The target is acylphosphatase.

Target sequence: MLMLRAVVRGRVQGVGFRYFVQRRAESIGLTGWVKNLYSGDVQLEACGSDEQVSALIEELRKGPPMSDVSDVEYSTEPADKSPFLSFDVRF

Starting minibinder: SRKERKANRLIEIADRVRNVFRLVVFEVRDLLLALLYSGEINKEEALDYYERLHEVVRRNPHKPGADVVAERLADFLKEVRKMR

Computed backbone of the complex, before any changes:
């Protein structure tokens, strides 16, 4: 399985992005977290299979209707198991 | 003095309480958007919830920053009404 770390840039705060990510991640079967950064960006970590991580990245690029995603910067690393029990919105 | 340290802690708590009102309002706003995006509520239902949220803010004019929060919600409502 993979550990995904991502930063999403654009019009991504104040548009329901964190809750969109949480709901999509839960539907896909990922664990992790998402939060707003002071920069105006959204930061997240997610743990799951290669296919699950790829699916989430595609959802991040689309974003919810009121958003305008300009960039998704990410990296992946191998992981033995998820350190997360659920997918949480952090503040 | 002991009274001064206690007063400073009360100021810190009051600042956090002030931020909680704003944070709760905007978290509810964003959660309702996610429900709208998923189709769990429709646009008409979402607008009704947002009008109720706006009314809660207006009923609490004594909360710090309530006027700014109310204005931002009113602007946000205009954006939601434009959605298809």

Every structure and binding outcome here is computed rather than measured.

## Round 1

Q: Can the V17A, R29L variant out-bind the starting design?

A: Yes, by a large predicted margin, and it becomes the working design. Both edits lie in the binder's first helix, where neither V17 nor A17 keeps steady contact with the target. R29 only grazes target G14, whereas L29 packs against it. Glycine leaves its backbone exposed, and leucine may cover it better, though the edits share the credit. Binder R16 and L23 also settle against target Y38, and binder F26 against target Q13.

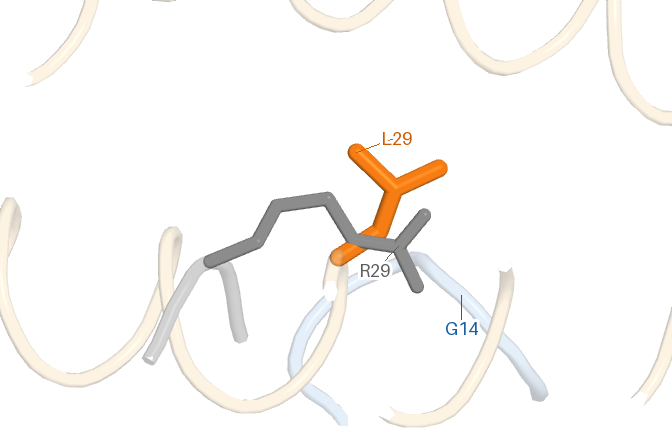
R29L beside target G14, with the old side chain gray, the new one orange and the target blue. Dashes in these pictures mark polar contacts in a single prediction; the text goes by what most predictions agree on, which may be fewer bonds.

## Round 2

Q: Would E12Q with F76M make the binder better?

A: Probably not; it looks much worse and is dropped. Binder position 12 has no lasting target contact either way. In the third helix, M76 packs on target M66, which F76 only brushes, while binder R16 loses its hydrogen bond to target Y38. These small shifts hardly explain the decline.

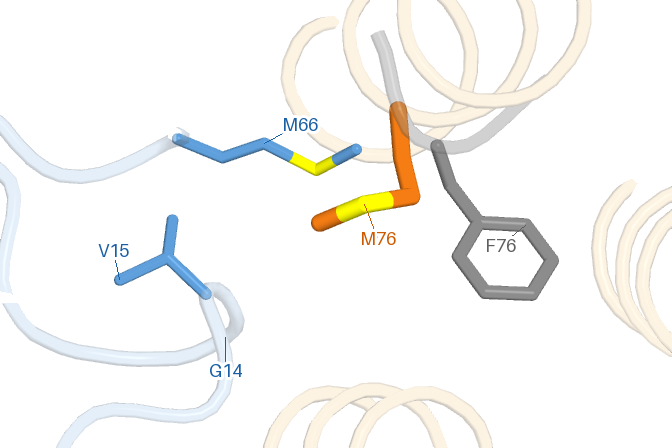
F76M with target G14, V15 and M66.

## Round 3

Q: Do F26H and A34I improve or worsen predicted binding?

A: They worsen it greatly, so neither is kept. In the first helix, H26 retains phenylalanine's packing on target Q13 and G14 and adds a hydrogen bond to Q13. I34 still meets target Y19, but alanine's backbone hydrogen bond to target R23 disappears. Binder L33 and Y37 also lose contact with target G16 and P65, respectively. The bulkier isoleucine may disturb how the helix sits.

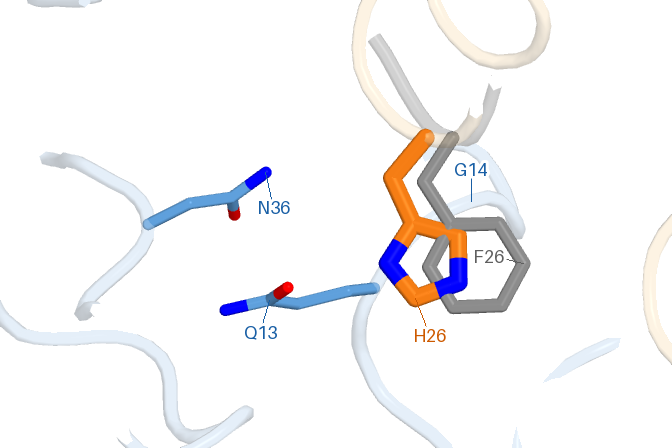
F26H with target Q13, G14 and N36.

## Round 4

Q: Does F26K with D75E tend to improve or spoil binding?

A: It is predicted to spoil it badly, and the working design stands. No reliable bound arrangement emerges. Lysine replaces the ring lying on target Q13 and G14 with a flexible, charged chain, while glutamate lengthens the third-helix acid that forms a salt bridge with target R11. Either could upset the fit.

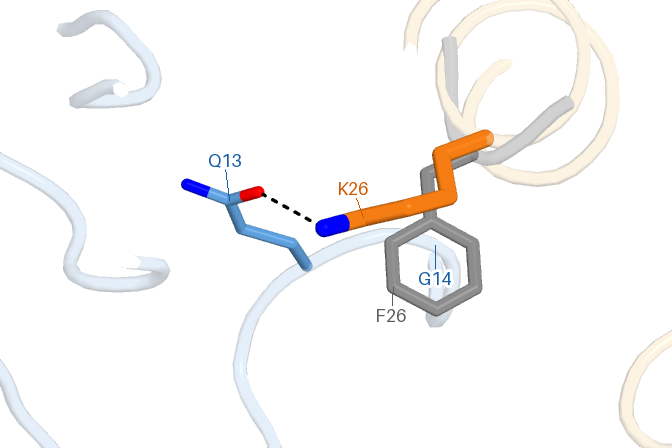
F26K with target Q13 and G14.

## Round 5

Q: Can the L29V, F76L variant out-bind the working design?

A: No, it falls far short in the prediction and is discarded. V29 still touches target G14, and L76 sits closer against target M66 than F76 does. However, binder L33 loses M66 and binder R72 loses its packing on G14. Valine's shorter reach and weaker preference for helices may contribute, as may removing the ring at 76.

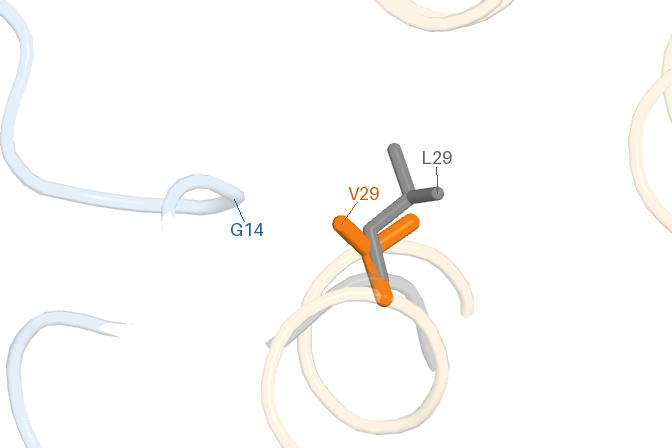
L29V beside target G14.

## Round 6

Q: Would D30F with L33E make the binder better?

A: Probably not; it looks far worse, has no dependable pose and is rejected. Binder D30 hydrogen-bonds to the backbone of target G14, V15 and G16 and forms a salt bridge with target R18. Such a loop, with backbone NH groups beside an arginine, is a natural site for an anion, and phenylalanine cannot fill that role. L33E also puts charge where leucine covers target V15, G16 and M66.

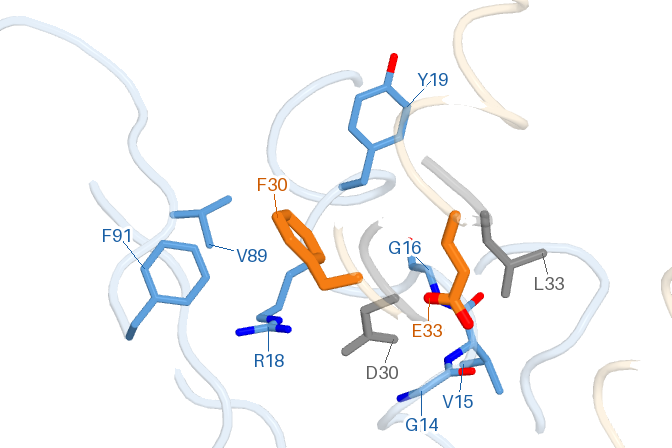
D30F and L33E with target G14, V15, G16, R18 and Y19.

## Round 7

Q: Do E12K and L31A improve or worsen predicted binding?

A: Neither; they look neutral and are not adopted. Binder position 12 stays clear of the target despite its reversed charge, and both L31 and A31 merely skim target Y19. Binder R16 loses its hydrogen bond to target Y38 at no evident cost. This tolerance hints that F76M was the more damaging edit in round 2.

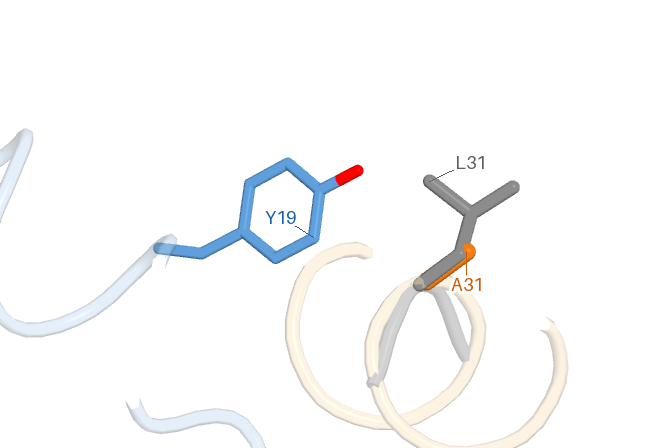
L31A beside target Y19.

## Round 8

Q: Does R16F with R22K tend to improve or spoil binding?

A: It seems to do neither in the prediction, so both first-helix arginines stay. F16 packs on target Y38 as R16 does, without the hydrogen bond. K22 gives up arginine's faint contacts with target Q13 and Y38. A ring may be an adequate substitute for arginine's flat end against the tyrosine.

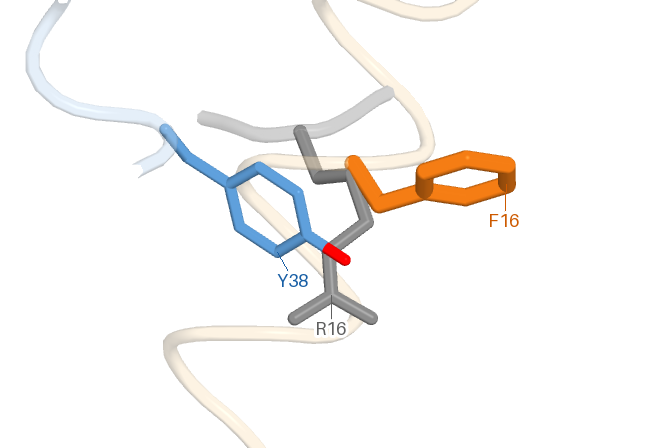
R16F beside target Y38.

## Round 9

Q: Can the L31I, S38Q variant out-bind the working design?

A: No, the prediction is about level, and the working design is unchanged. I31 packs on target Y19 and Q38 on target R23, where the old side chains make only glancing contact. Binder D75 also packs against target R11. Extra contact at these first-helix positions apparently adds little.

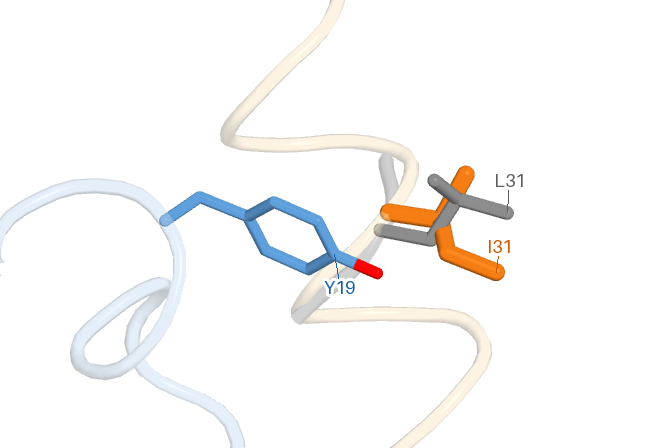
L31I beside target Y19.

## Round 10

Q: Would R16N with F26Y make the binder better?

A: Probably not; it looks worse and is set aside. N16 keeps packing on target Y38 but loses the hydrogen bond, a loss tolerated in rounds 7 and 8. Y26 touches target Q13 and G14 just as F26 does. The contacts leave the cause unclear, though the added hydroxyl or asparagine's low helix propensity could matter.

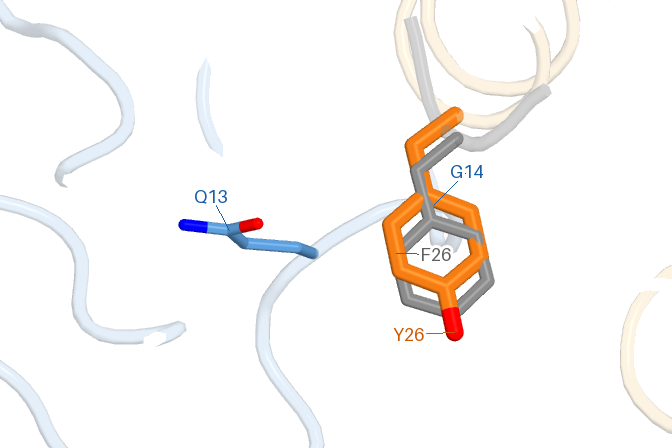
F26Y with target Q13 and G14.

## Round 11

Q: Do L29Q and D30G improve or worsen predicted binding?

A: They worsen it sharply, leaving no trustworthy pose, and both are dropped. Glutamine makes the side chain over target G14 polar. Glycine removes the carboxylate that engages the target's G14–G16 backbone and R18, and it tends to loosen helices. As in round 6, losing binder D30 is a likely cause.

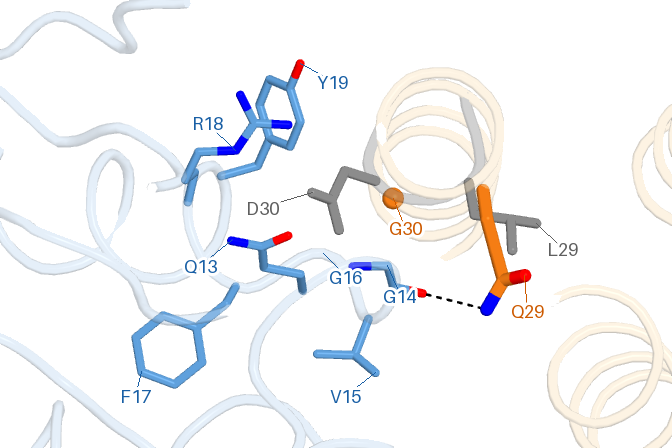
L29Q and D30G with the target stretch from Q13 to Y19.

## Round 12

Q: Does S38D with E79K tend to improve or spoil binding?

A: It is predicted to spoil it, so the pair is not kept. D38 turns serine's slight contact with target R23 into a salt bridge. In the third helix, K79 packs on target M66 as E79 does. The contacts do not account for the decline, but a new salt bridge evidently guarantees no gain.

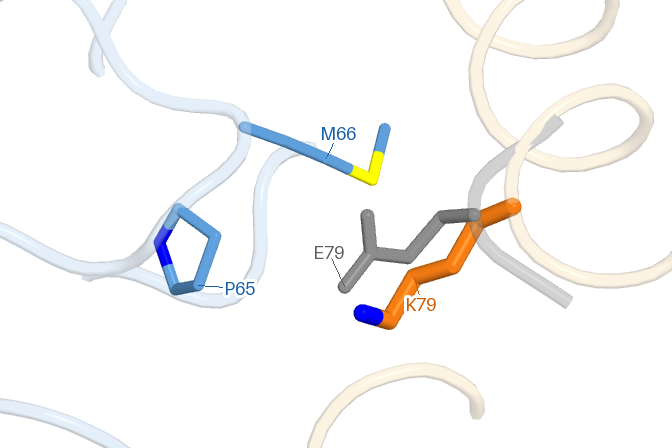
E79K with target P65 and M66.

## Round 13

Q: Can the E27D, L33Y variant out-bind the working design?

A: Yes, it is predicted to bind far better and becomes the working design. D27 preserves the salt bridge with target R18 and the packing on target F91, using a shorter side chain. Y33 retains leucine's contacts with target V15, G16 and M66 and extends to G14. Its broad ring plausibly covers this glycine-rich loop better, although neither edit is tried alone. Binder R22 gains a hydrogen bond to target Q13, and binder D15 and D75 now pack on target Y38 and M66, respectively.

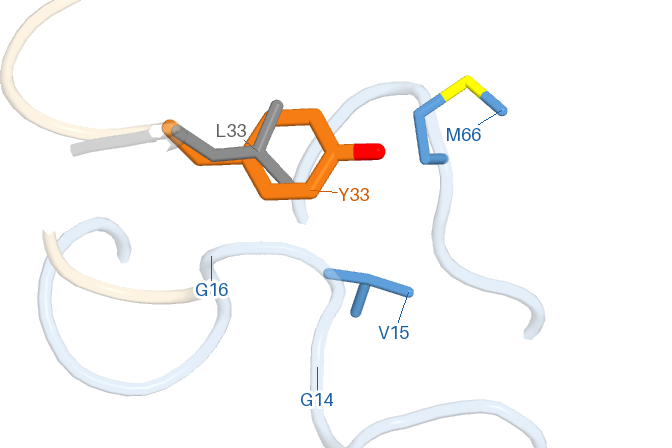
L33Y with target G14, V15, G16 and M66.

## Round 14

Q: Would D30Q with E79N make the binder better?

A: Probably not; it looks much worse and is discarded. Q30 lies against target R18, Y19 and F91 and hydrogen-bonds to the Y19 backbone, but aspartate's salt bridge and its bonds to the target's G14–G16 backbone are gone. Binder L29 and Y33 lose target G14, and N79 retains only a trace of glutamate's contact with target M66. A longer, neutral amide seems a poor match for the anion site.

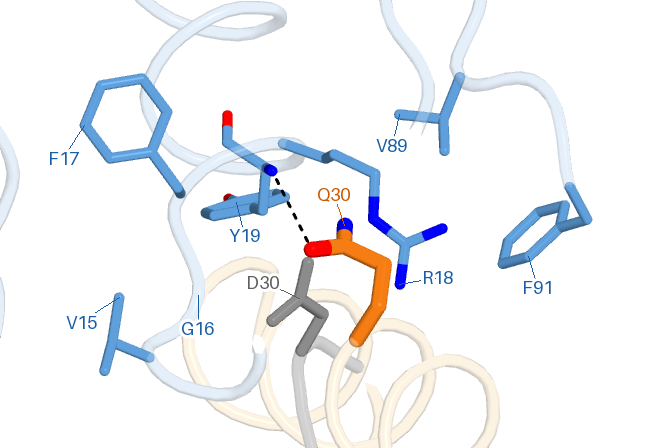
D30Q with target V15 through Y19, V89 and F91.

## Round 15

Q: Do L23E and R72N improve or worsen predicted binding?

A: They worsen it considerably, and the working design stands. In the first helix, E23 loses most of leucine's packing on target Y38. In the third, N72 hydrogen-bonds to the backbone of target Q13 and G14, whereas R72 bonds to Q13 and packs on target R11. Removing the like-charge pairing with R11 might seem helpful, but the lost packing may matter more. Binder R22 also loses its hydrogen bonds to target Q13 and Y38.

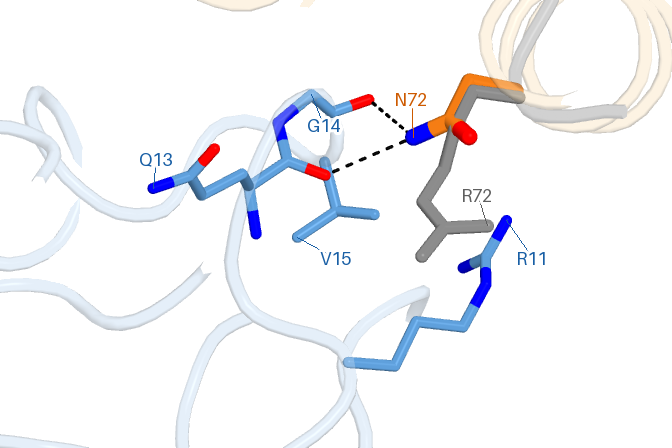
R72N with target R11, Q13, G14 and V15.

## Round 16

Q: Does F26Y with R72N tend to improve or spoil binding?

A: It is predicted to spoil it severely, with no credible pose, and is rejected. Tyrosine adds a hydroxyl to the ring on target Q13 and G14, while asparagine removes the long side chain lying against target R11. Each edit has already appeared in a weaker variant, so both are suspect.

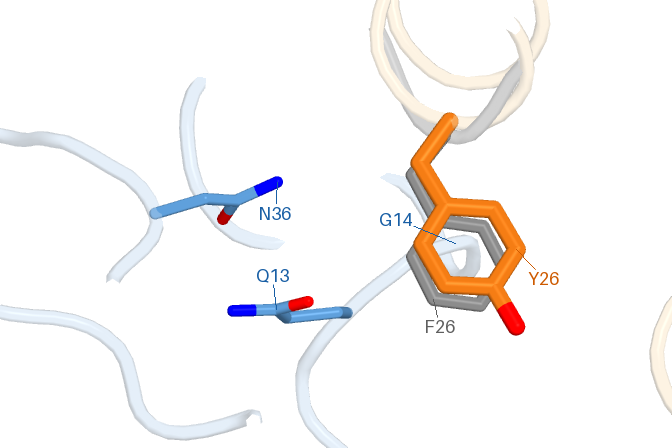
F26Y with target Q13, G14 and N36.

## Round 17

Q: Can the R16K, L29S variant out-bind the working design?

A: No, it is predicted to fall far short and is dropped. Its placement on the target is uncertain. Lysine keeps the charge of binder R16, which now hydrogen-bonds to the backbone of target N36. Serine removes most of leucine's nonpolar surface over target G14. Since position 16 earlier accepted phenylalanine, L29S is the likelier cause.

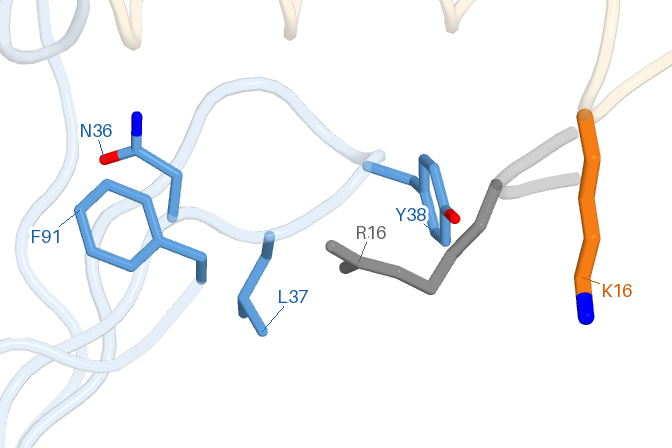
R16K with target N36, L37, Y38 and F91.

## Round 18

Q: Would L31F with Y37L make the binder better?

A: Probably not; it looks far worse, and neither edit is kept. F31 only brushes target Y19, on which L31 now packs. L37 meets target R23 in place of tyrosine's partner, target P65. Binder D30 loses its hydrogen bonds to the backbone of target G14 and V15, and binder Y33 loses G14, suggesting that the helix shifts away from the loop.

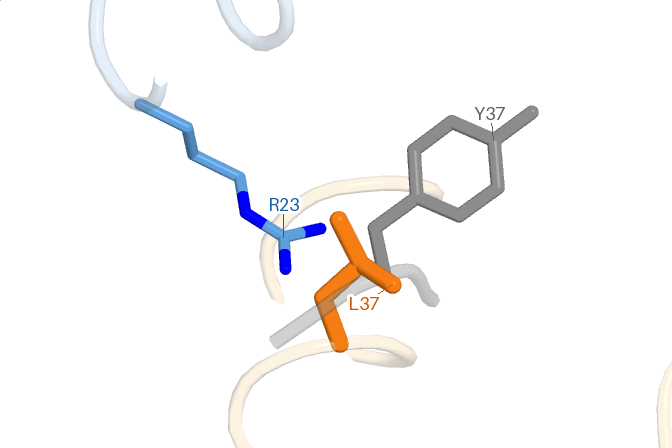
Y37L beside target R23, with the old binder laid onto the new pose.

## Round 19

Q: Do R22D and A34K improve or worsen predicted binding?

A: They worsen it greatly and are not adopted. D22 loses arginine's hydrogen bonds to target Q13 and the target Y38 backbone. K34 still packs on target Y19, but binder D30 and Y33 lose the same loop contacts as in round 18. As with isoleucine, a larger residue at 34 may keep the helix from seating closely.

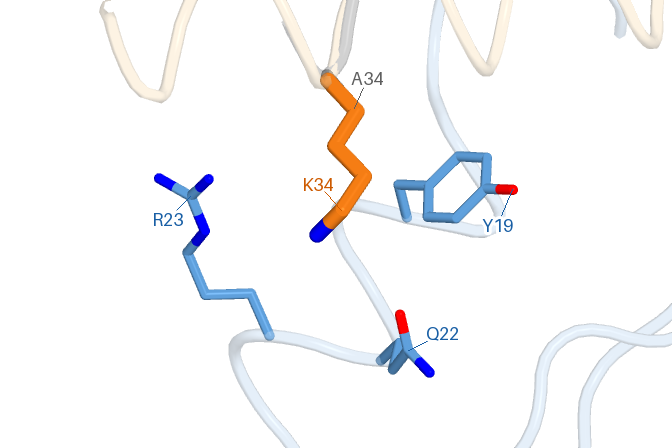
A34K with target Y19, Q22 and R23.

## What the target wants

The best design comes from round 13 and carries V17A, E27D, R29L and L33Y. It is predicted to bind far better than the start, with a confidently modelled interface.

Final sequence: SRKERKANRLIEIADRARNVFRLVVFDVLDLLYALLYSGEINKEEALDYYERLHEVVRRNPHKPGADVVAERLADFLKEVRKMR

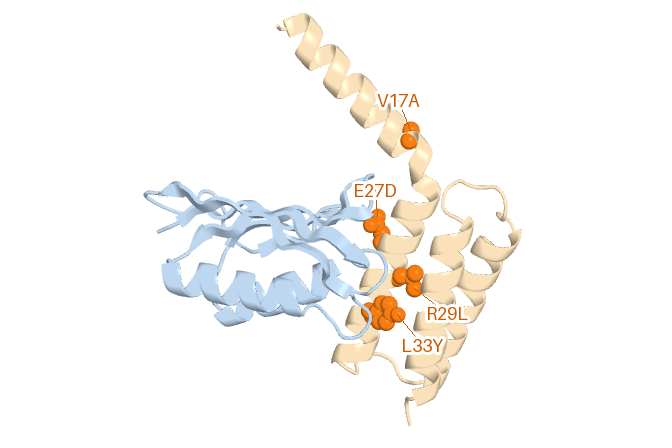
The final complex, with the target pale blue, the binder pale orange and the side chains that differ from the start as orange spheres.

Edits always come in pairs, so preferences at single positions are inferences. The predictions favor a binder helix that places a short acid, D30, against the backbone of target G14–G16 and beside target R18, with binder D27 also pairing with R18. Around this anchor they favor largely nonpolar cover: binder F26 on target Q13 and G14, L29 on G14, Y33 across the loop and M66, and Y37 on P65. Binder position 34 seems best kept small against target Y19.

Further out, the favored design holds target Y38 with binder D15, R22 and L23. Its third helix sets R72 and D75 against target R11, and E79 against target M66. Binder positions 12, 16, 31 and 38 accept some substitutions, though none of those tried brings a gain.

The predictions argue against replacing D30, F26, R72 or F76, shrinking L29 or making it polar, placing an acid at 33, and enlarging A34. They give little reward for added contacts at the edges, and go strongly against variants that loosen D30's hold on the target loop.